# Side-chain substitutions in a minibinder against a MerR family regulator

The target was a bacterial MerR family transcriptional regulator, possibly a single domain of it: MIVSEVAKAAGVSADVVRYYSRIGLLNPGRNPDNGYREYTPQDVVRVSFIRKAKWLGFTLKDVKTILEKADSGESPCGEVRRIITERLQENQQRLDRLNEIQERMERAAESWALLSDSAPGDESICGLIDELACNEEMLDLCAAHKF

The starting design was an 87-residue minibinder: GFSFEDLSSLSFFDYEAFKRLKAYIEELIERFSGDPKLKKRLESIKNSGPYFDADIPAYMLLTFVKENLPEDYEEERKKILEALGLQ

Predicted structure:
């Protein structure tokens, strides 16, 4: 198959197929008579696989590792399960950190609902922030020392 | 030159990186506004797919810059990779 036939079969542009060949995710042979890259129907499967893996958030490094394992004749499924588990843990940590910030902001906004606006002065910029109550997360910020 | 290592760690979840890459393409469109053929090529790169395919427009940009800004290639390559958060 030539590059345009692979692209059509995989539902991508020919530039995508050339790109994957350039970066080594496809390894086509060369036609000795014209020098054009020669692809196989397996390369269509490969392009589709790469697109799906990217959609799930696998990096190109992840995809290369998976394809190399498959090319050696071993099932890559164990590696795929390991990588997605690692990505899920990483994503959960990011979500937990963002959720902590959200909850902190919600608690502050709730406490401010009962407060009046304050004018800035020599020792206060905004009473909402300046008068934040201490908690375990803020102990160092709430030290008894004055400026 | 371009290599697999340039893009190998790209995270396809990062919509903000995709937006930064589009902003860089808009800067190039303005720089090449006097050349309709190159401007059209850059507009095509800008519109080349969803955010999880961001490596494709990045590769096309690296190729474009190497062909059309060869003396500035390393500086422009750095900008492309920084937009993607790859440094």
């Amino acid at each position: 198959m030539i590059v345009s036939e692979v692209a059509k079969a995989a539902g991508v542009s020919a530039d995508v197929v050339r790109y994957y060949s350039r970066i080594g995710l496809l390894n086509p042979g060369r036609n000795p008579d014209n020098g054009y890259r020669e692809y196989t129907p397996q390369d269509v499967v490969r392009v589709s696989f790469i697109r799906k893996a990217k959609w799930l958030g696998f990096t190109l490094k992840d995809v290369k590792t998976i394809l190399e394992k498959a090319d050696s004749g071993e099932s890559p499924c164990g590696e795929v399960r390991r990588i997605i588990t690692e990505r899920l843990q990483e994503n959960q940590q990011r979500l937990d950190r963002l959720n902590e910030i959200q909850e902190r902001m919600e608690r502050a906004a709730e406490s401010w609902a009962l407060l009046s606006d304050s004018a800035p002065g020599d020792e206060s910029i905004c009473g909402l922030i300046d008068e934040l109550a201490c908690n375990e997360e803020m102990l160092d910020l709430c030290a008894a020392h004055k400026f | 030159g371009f290599s697999f290592e340039d893009l190998s760690s790209l995270s396809f979840f990062d919509y903000e990186a995709f937006k930064r890459l589009k902003a860089y393409i808009e800067e190039l469109i303005e720089r090449f506004s006097g050349d309709p053929k190159l401007k059209k090529r850059l507009e095509s790169i800008k519109n080349s797919g969803p955010y999880f395919d961001a490596d494709i427009p990045a590769y096309m940009l690296l190729t474009f810059v190497k062909e059309n800004l060869p003396e500035d290639y390393e500086e422009e390559r750095k900008k492309i990779l920084e937009a993607l958060g790859l440094q």

The site was mostly helical. One stretch of the target presented D15, V16, Y19, R22 and I23. Another ran from R51, K54 and W55 through a loop at G57, F58 and T59 to L60, K61 and K64, mixing hydrophobic surface with positive charge.

At the start, the binder's first helix set F4 and S8 beside target L60 and K61, while its F12 and F13 lay along the target loop. Binder D53 and D55 formed salt bridges with target K54, and I56, Y59 and M60 of the fourth helix covered the target from D15 to R22. All structures and binding outcomes described here were computed, and none was measured.

## Variant 1: S8->M, F13->H and I56->M

With S8->M, F13->H and I56->M together, the design ranked far worse than the start. Binder S8 had made backbone hydrogen bonds with target L60 and K61, F13 had touched target G57, and I56 had rested on target V16 and Y19. The variant could not be placed reliably, so there were no new contacts to interpret.

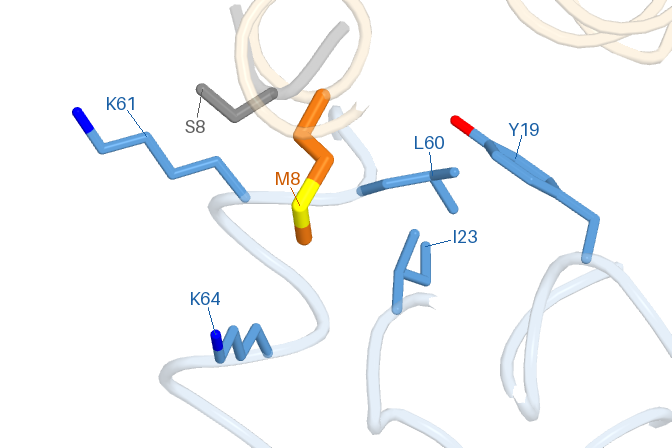
The S8->M substitution, with the old side chain in gray, the new one in orange, and target Y19, I23, L60, K61 and K64 in blue. Dashes in these pictures mark polar contacts in a single prediction; only those that persist from model to model count as bonds in the text.

## Variant 2: S8->M and I56->M

The pair S8->M and I56->M ranked worse than the start, which remained the current lead. Again the binding geometry was too uncertain to read. The drop was smaller with binder F13 retained, suggesting that the more polar histidine had added a penalty in that background.

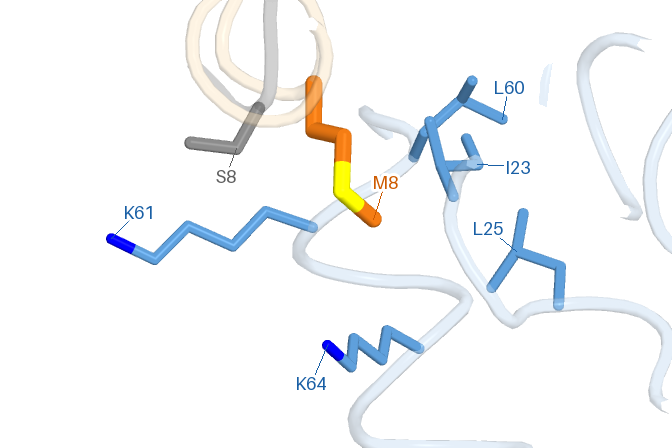
S8->M is shown with target I23, L25, L60, K61 and K64.

## Variant 3: S3->P and S8->M

Combining S3->P with S8->M raised computed binding, and both were carried forward. Binder M8 kept the backbone hydrogen bonds and added contacts with target I23, L60, K61 and K64. Binder F4 exchanged target L60 and K64 for Y19.

A long, flexible methionine can cover hydrophobic surface and lysine stems that serine cannot reach. Binder position 3 made no consistent contact before or after, though proline may have stiffened the loop. The two contributions were not separated.

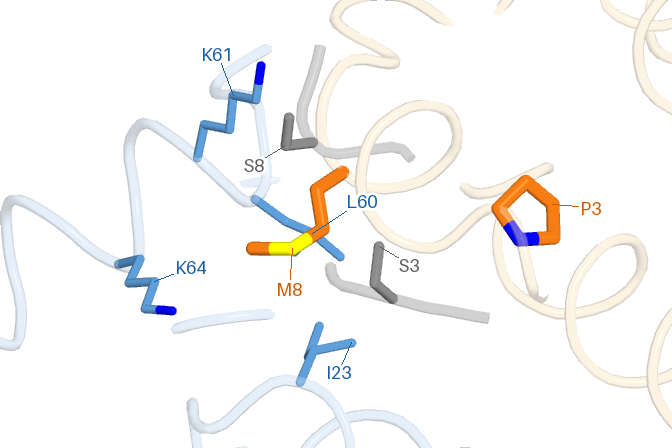
S8->M and S3->P are shown with target I23, L60, K61 and K64.

## Variant 4: F52->W

F52->W was predicted to be helpful and joined the current lead. Both rings lay against target K54 and W55, and binder Y59 lost its contact with target R22. The larger indole probably covered the same lysine stem and aromatic ring more fully.

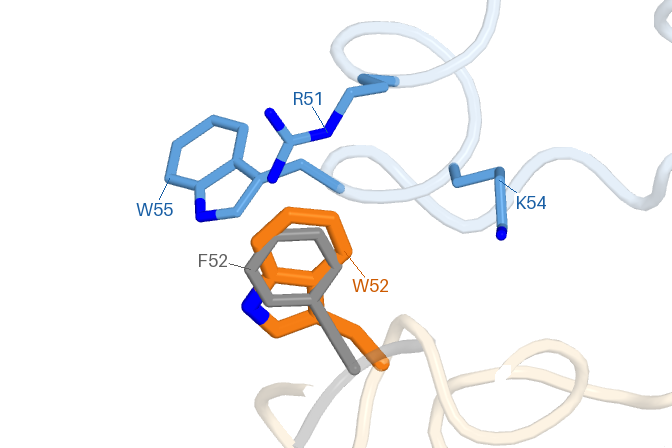
F52->W appears beside target R51, K54 and W55.

## Variant 5: T63->V

Predicted affinity was higher with T63->V, so it too was kept. Neither residue engaged the target consistently, but binder F2 and Y59 both gained contact with target R22. Replacing a hydroxyl with a methyl may have acted indirectly, by adjusting how the fourth helix sat.

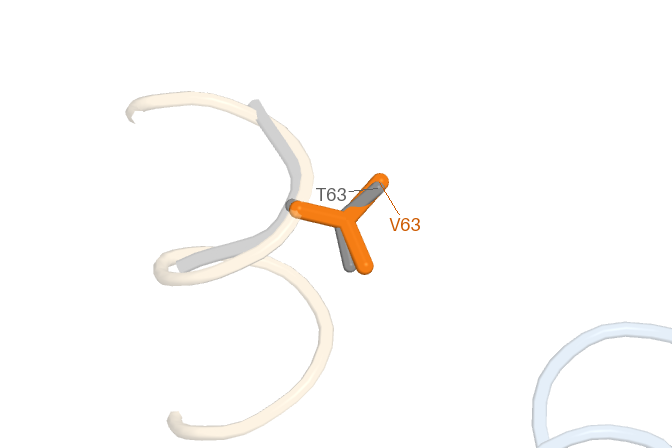
T63->V is shown with no target residue near enough to draw.

## Variant 6: F2->S

F2->S lowered computed binding relative to the current lead. The binder's ring had leaned on target R22, whereas serine found no lasting partner, and binder F4 also lost target Y19 and I23. The ring may have helped seat its neighbor in this arrangement.

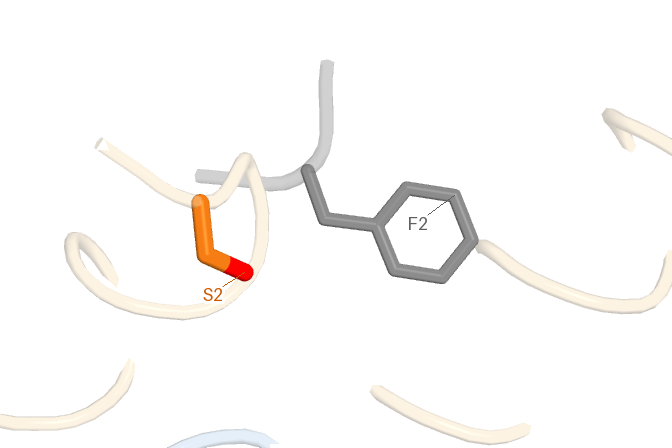
F2->S is shown with the old binder laid onto the new pose and no target residue close enough to draw.

## Variant 7: M8->S and W52->H

The variant carrying M8->S and W52->H was predicted to bind more weakly. Binder S8 held the backbone hydrogen bonds but gave up the packing against target I23, L60 and K64, and binder F4 returned to the latter two. Binder H52 touched target W55 but no longer K54. Both substitutions removed nonpolar surface, so either could have contributed.

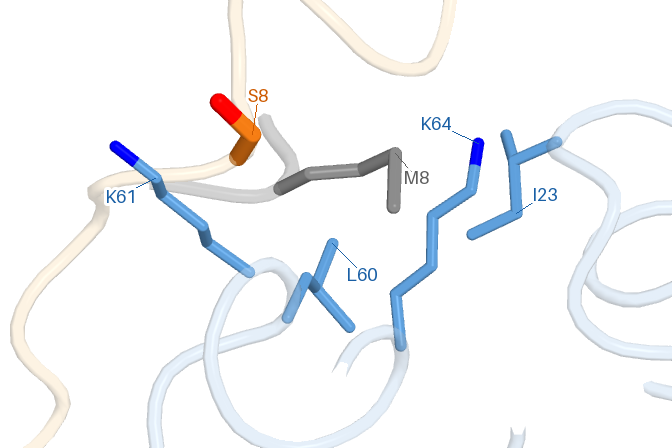
M8->S appears with target I23, L60, K61 and K64.

## Variant 8: F4->Y

F4->Y ranked worse than the current lead. Binder F4 had spanned target Y19, R22 and I23, while tyrosine kept only the last two. Farther away, binder W52 lost target K54 and binder D55 stopped packing against target Y19. In this background, accommodating the hydroxyl apparently disturbed the wider fit.

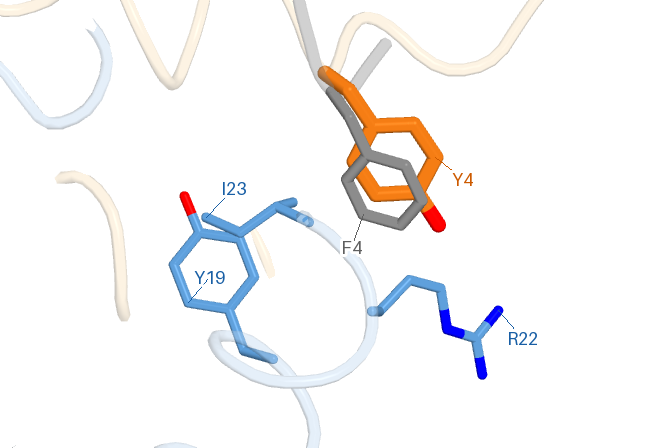
F4->Y is shown beside target Y19, R22 and I23.

## Variant 9: I56->M

I56->M alone was predicted to be harmful. Methionine retained target V16 and Y19 and reached D15, while binder W52 gained target R51. These added contacts did not explain the decline, although ordering a more flexible side chain may have carried a cost.

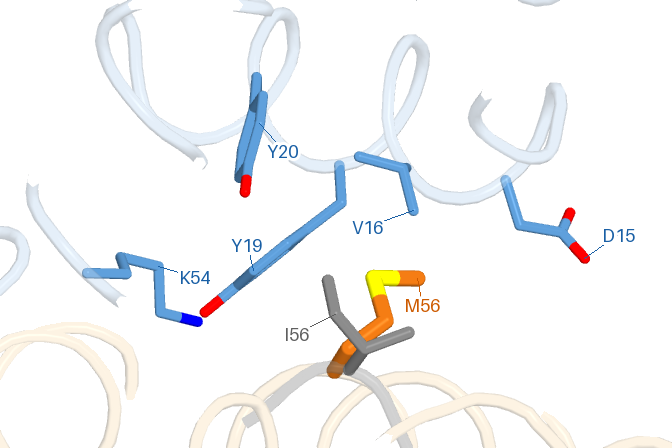
I56->M appears among target D15, V16, Y19, Y20 and K54.

## Variant 10: M8->I, L10->T and F13->M

Computed binding went down sharply with M8->I, L10->T and F13->M. Binder I8 touched only target L60 and lost the backbone hydrogen bonds. T10 gave up a marginal contact with target T59, and M13 stayed on target G57. Binder F4 also lost target Y19 and I23. A beta-branched residue at position 8 plausibly obstructed the close approach of the backbones, but it was not tested alone.

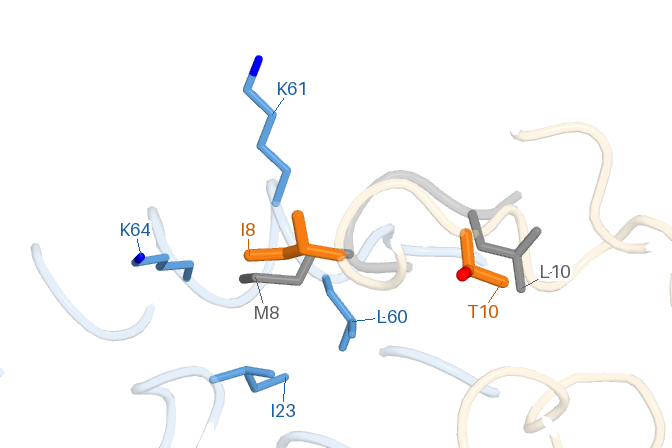
M8->I and L10->T are shown with target I23, L60, K61 and K64.

## Variant 11: L10->K, F12->L and Y59->V

L10->K, F12->L and Y59->V together gave a much lower predicted affinity. Binder position 10 still grazed target T59, and position 12 still met target K54. Binder V59 kept target Y19 but lost both packing and a hydrogen bond with R22, while binder D55 and I56 lost their hold on target Y19. The missing tyrosine was a likely contributor, though the other substitutions could not be cleared.

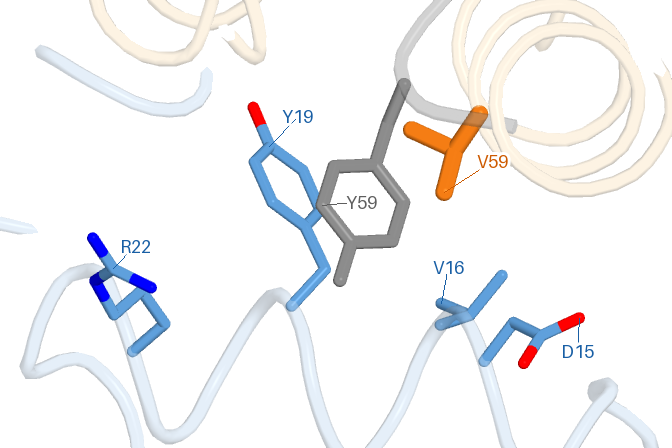
Y59->V appears with target D15, V16, Y19 and R22.

## Variant 12: Y59->F

Y59->F ranked worse than the current lead. The binder's ring remained on target Y19, but its hydrogen bond and packing with target R22 disappeared. Since only the hydroxyl was removed, its interaction with the arginine probably mattered here.

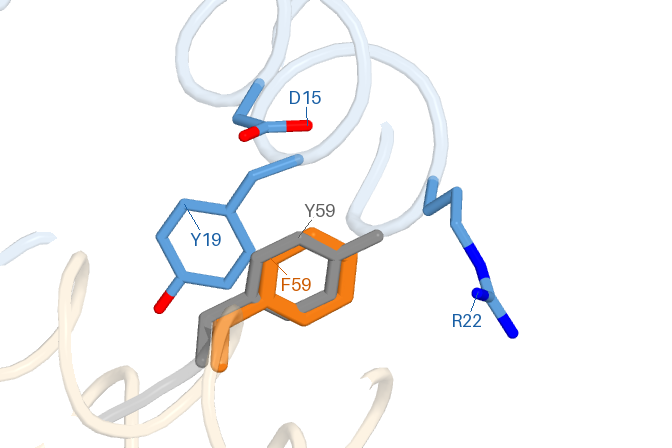
Y59->F is shown beside target D15, Y19 and R22.

## Variant 13: S9->T

With S9->T, the design was predicted to bind more weakly. Binder S9 had hydrogen-bonded to target K61, whereas threonine only brushed T59 and K61. Binder F13 also moved from target G57 to N91. The added methyl may have turned the hydroxyl away or strained the first helix.

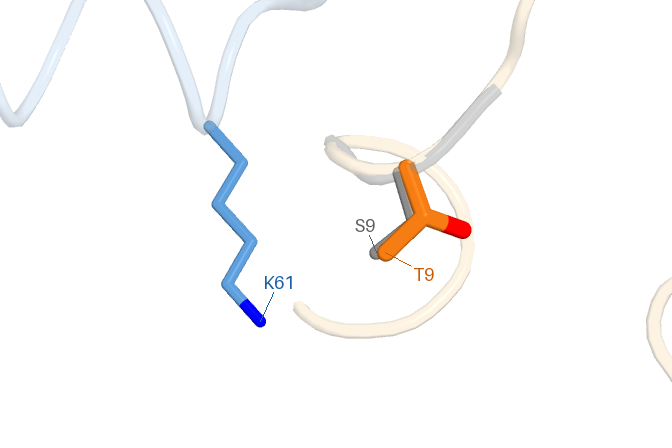
S9->T appears next to target K61.

## Variant 14: F2->L and F4->M

The pair F2->L and F4->M was predicted to be harmful. Binder L2 still met target R22, and M4 still met target Y19, R22 and I23, so the contacts offered no explanation. Flat rings may have fitted this surface more closely than aliphatic chains did.

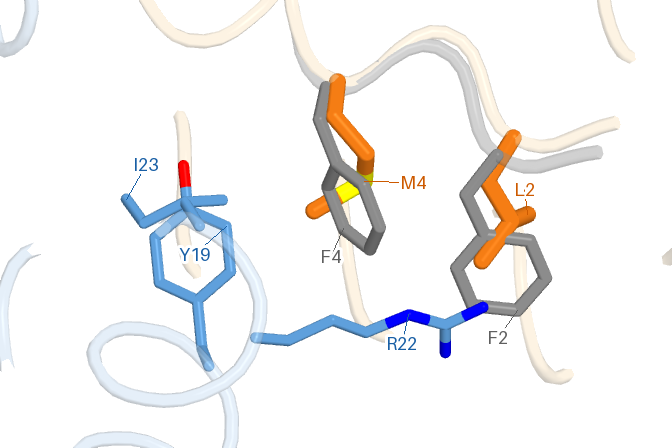
F4->M and F2->L are shown with target Y19, R22 and I23.

## Variant 15: F4->Y, F12->P and I56->M

The combination of F4->Y, F12->P and I56->M was predicted to bind more tightly and became the current lead. Binder Y4 now covered target Y19, R22 and I23 and hydrogen-bonded to R22. Binder P12 kept target K54 and added G57 and F58, while M56 added target D15 to V16 and Y19.

The neighbors rearranged too. Binder F13 moved from target G57 to W55, and binder F2 left target R22. Binder D55 gained target L60 but lost its hydrogen bond to Y19.

F4->Y and I56->M had each ranked worse alone on the same lead. Proline may have reshaped the binder loop so that both fitted, but F12->P was never tried alone, and the gain belonged to the set.

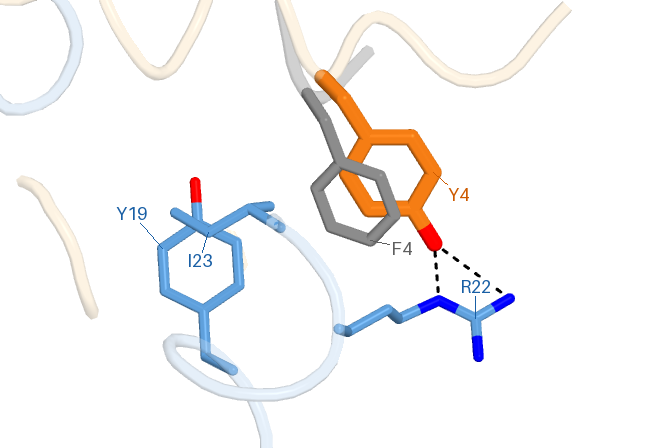
F4->Y appears with target Y19, R22 and I23.

## Variant 16: D55->E

D55->E left computed binding about unchanged, and the current lead kept aspartate. Binder E55 preserved the salt bridge with target K54 and the contact with L60, and its extra length added packing and a hydrogen bond with target Y19. Greater flexibility may have offset those additions.

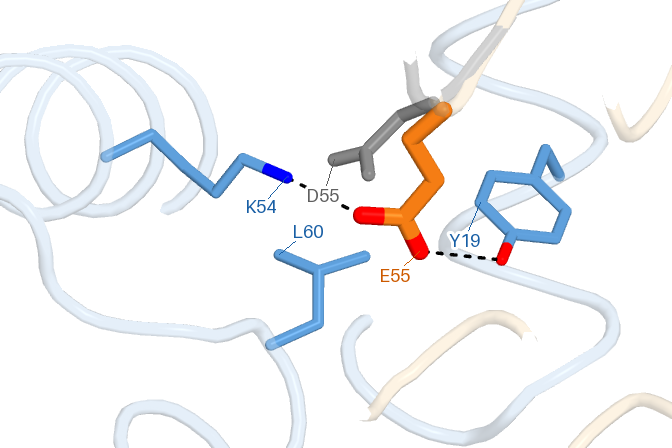
D55->E is shown with target Y19, K54 and L60.

## The final design

The best design was variant 15, which ranked far better than the start and had a confidently predicted interface. It carried S3->P, F4->Y, S8->M, F12->P, F52->W, I56->M and T63->V.

Its sequence was: GFPYEDLMSLSPFDYEAFKRLKAYIEELIERFSGDPKLKKRLESIKNSGPYWDADMPAYMLLVFVKENLPEDYEEERKKILEALGLQ

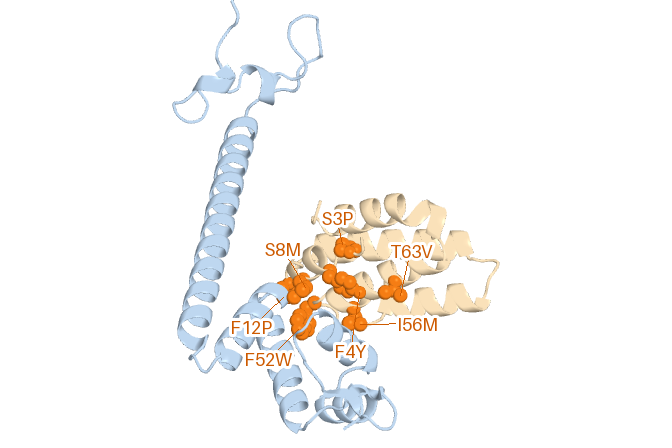
The whole final complex is shown with the target in pale blue, the binder in pale orange, and side chains that differ from the start as orange spheres.

## What this target wants from a binder

On the binder's first helix, the predictions favored an aromatic ring at position 4 against target Y19, R22 and I23, and serine over threonine at 9. The better designs had methionine at 8, covering target I23, L60 and K64 while preserving backbone hydrogen bonds to L60 and K61.

Around target K54 and W55, they favored tryptophan at binder position 52, with acidic residues at 53 and 55 pairing with the lysine. Either acid served at 55. They also favored tyrosine at binder position 59, over target Y19, and valine at 63. Binder Y4, P12 and M56 were favored as a group.

The predictions disfavored serine at binder position 2, aliphatic replacements at 2 and 4 together, removal of the Y59 hydroxyl, and Y4 or M56 introduced singly. Binder I8, H13 and V59 each appeared only in combinations that ranked far worse, which made them suspect without establishing their individual effects.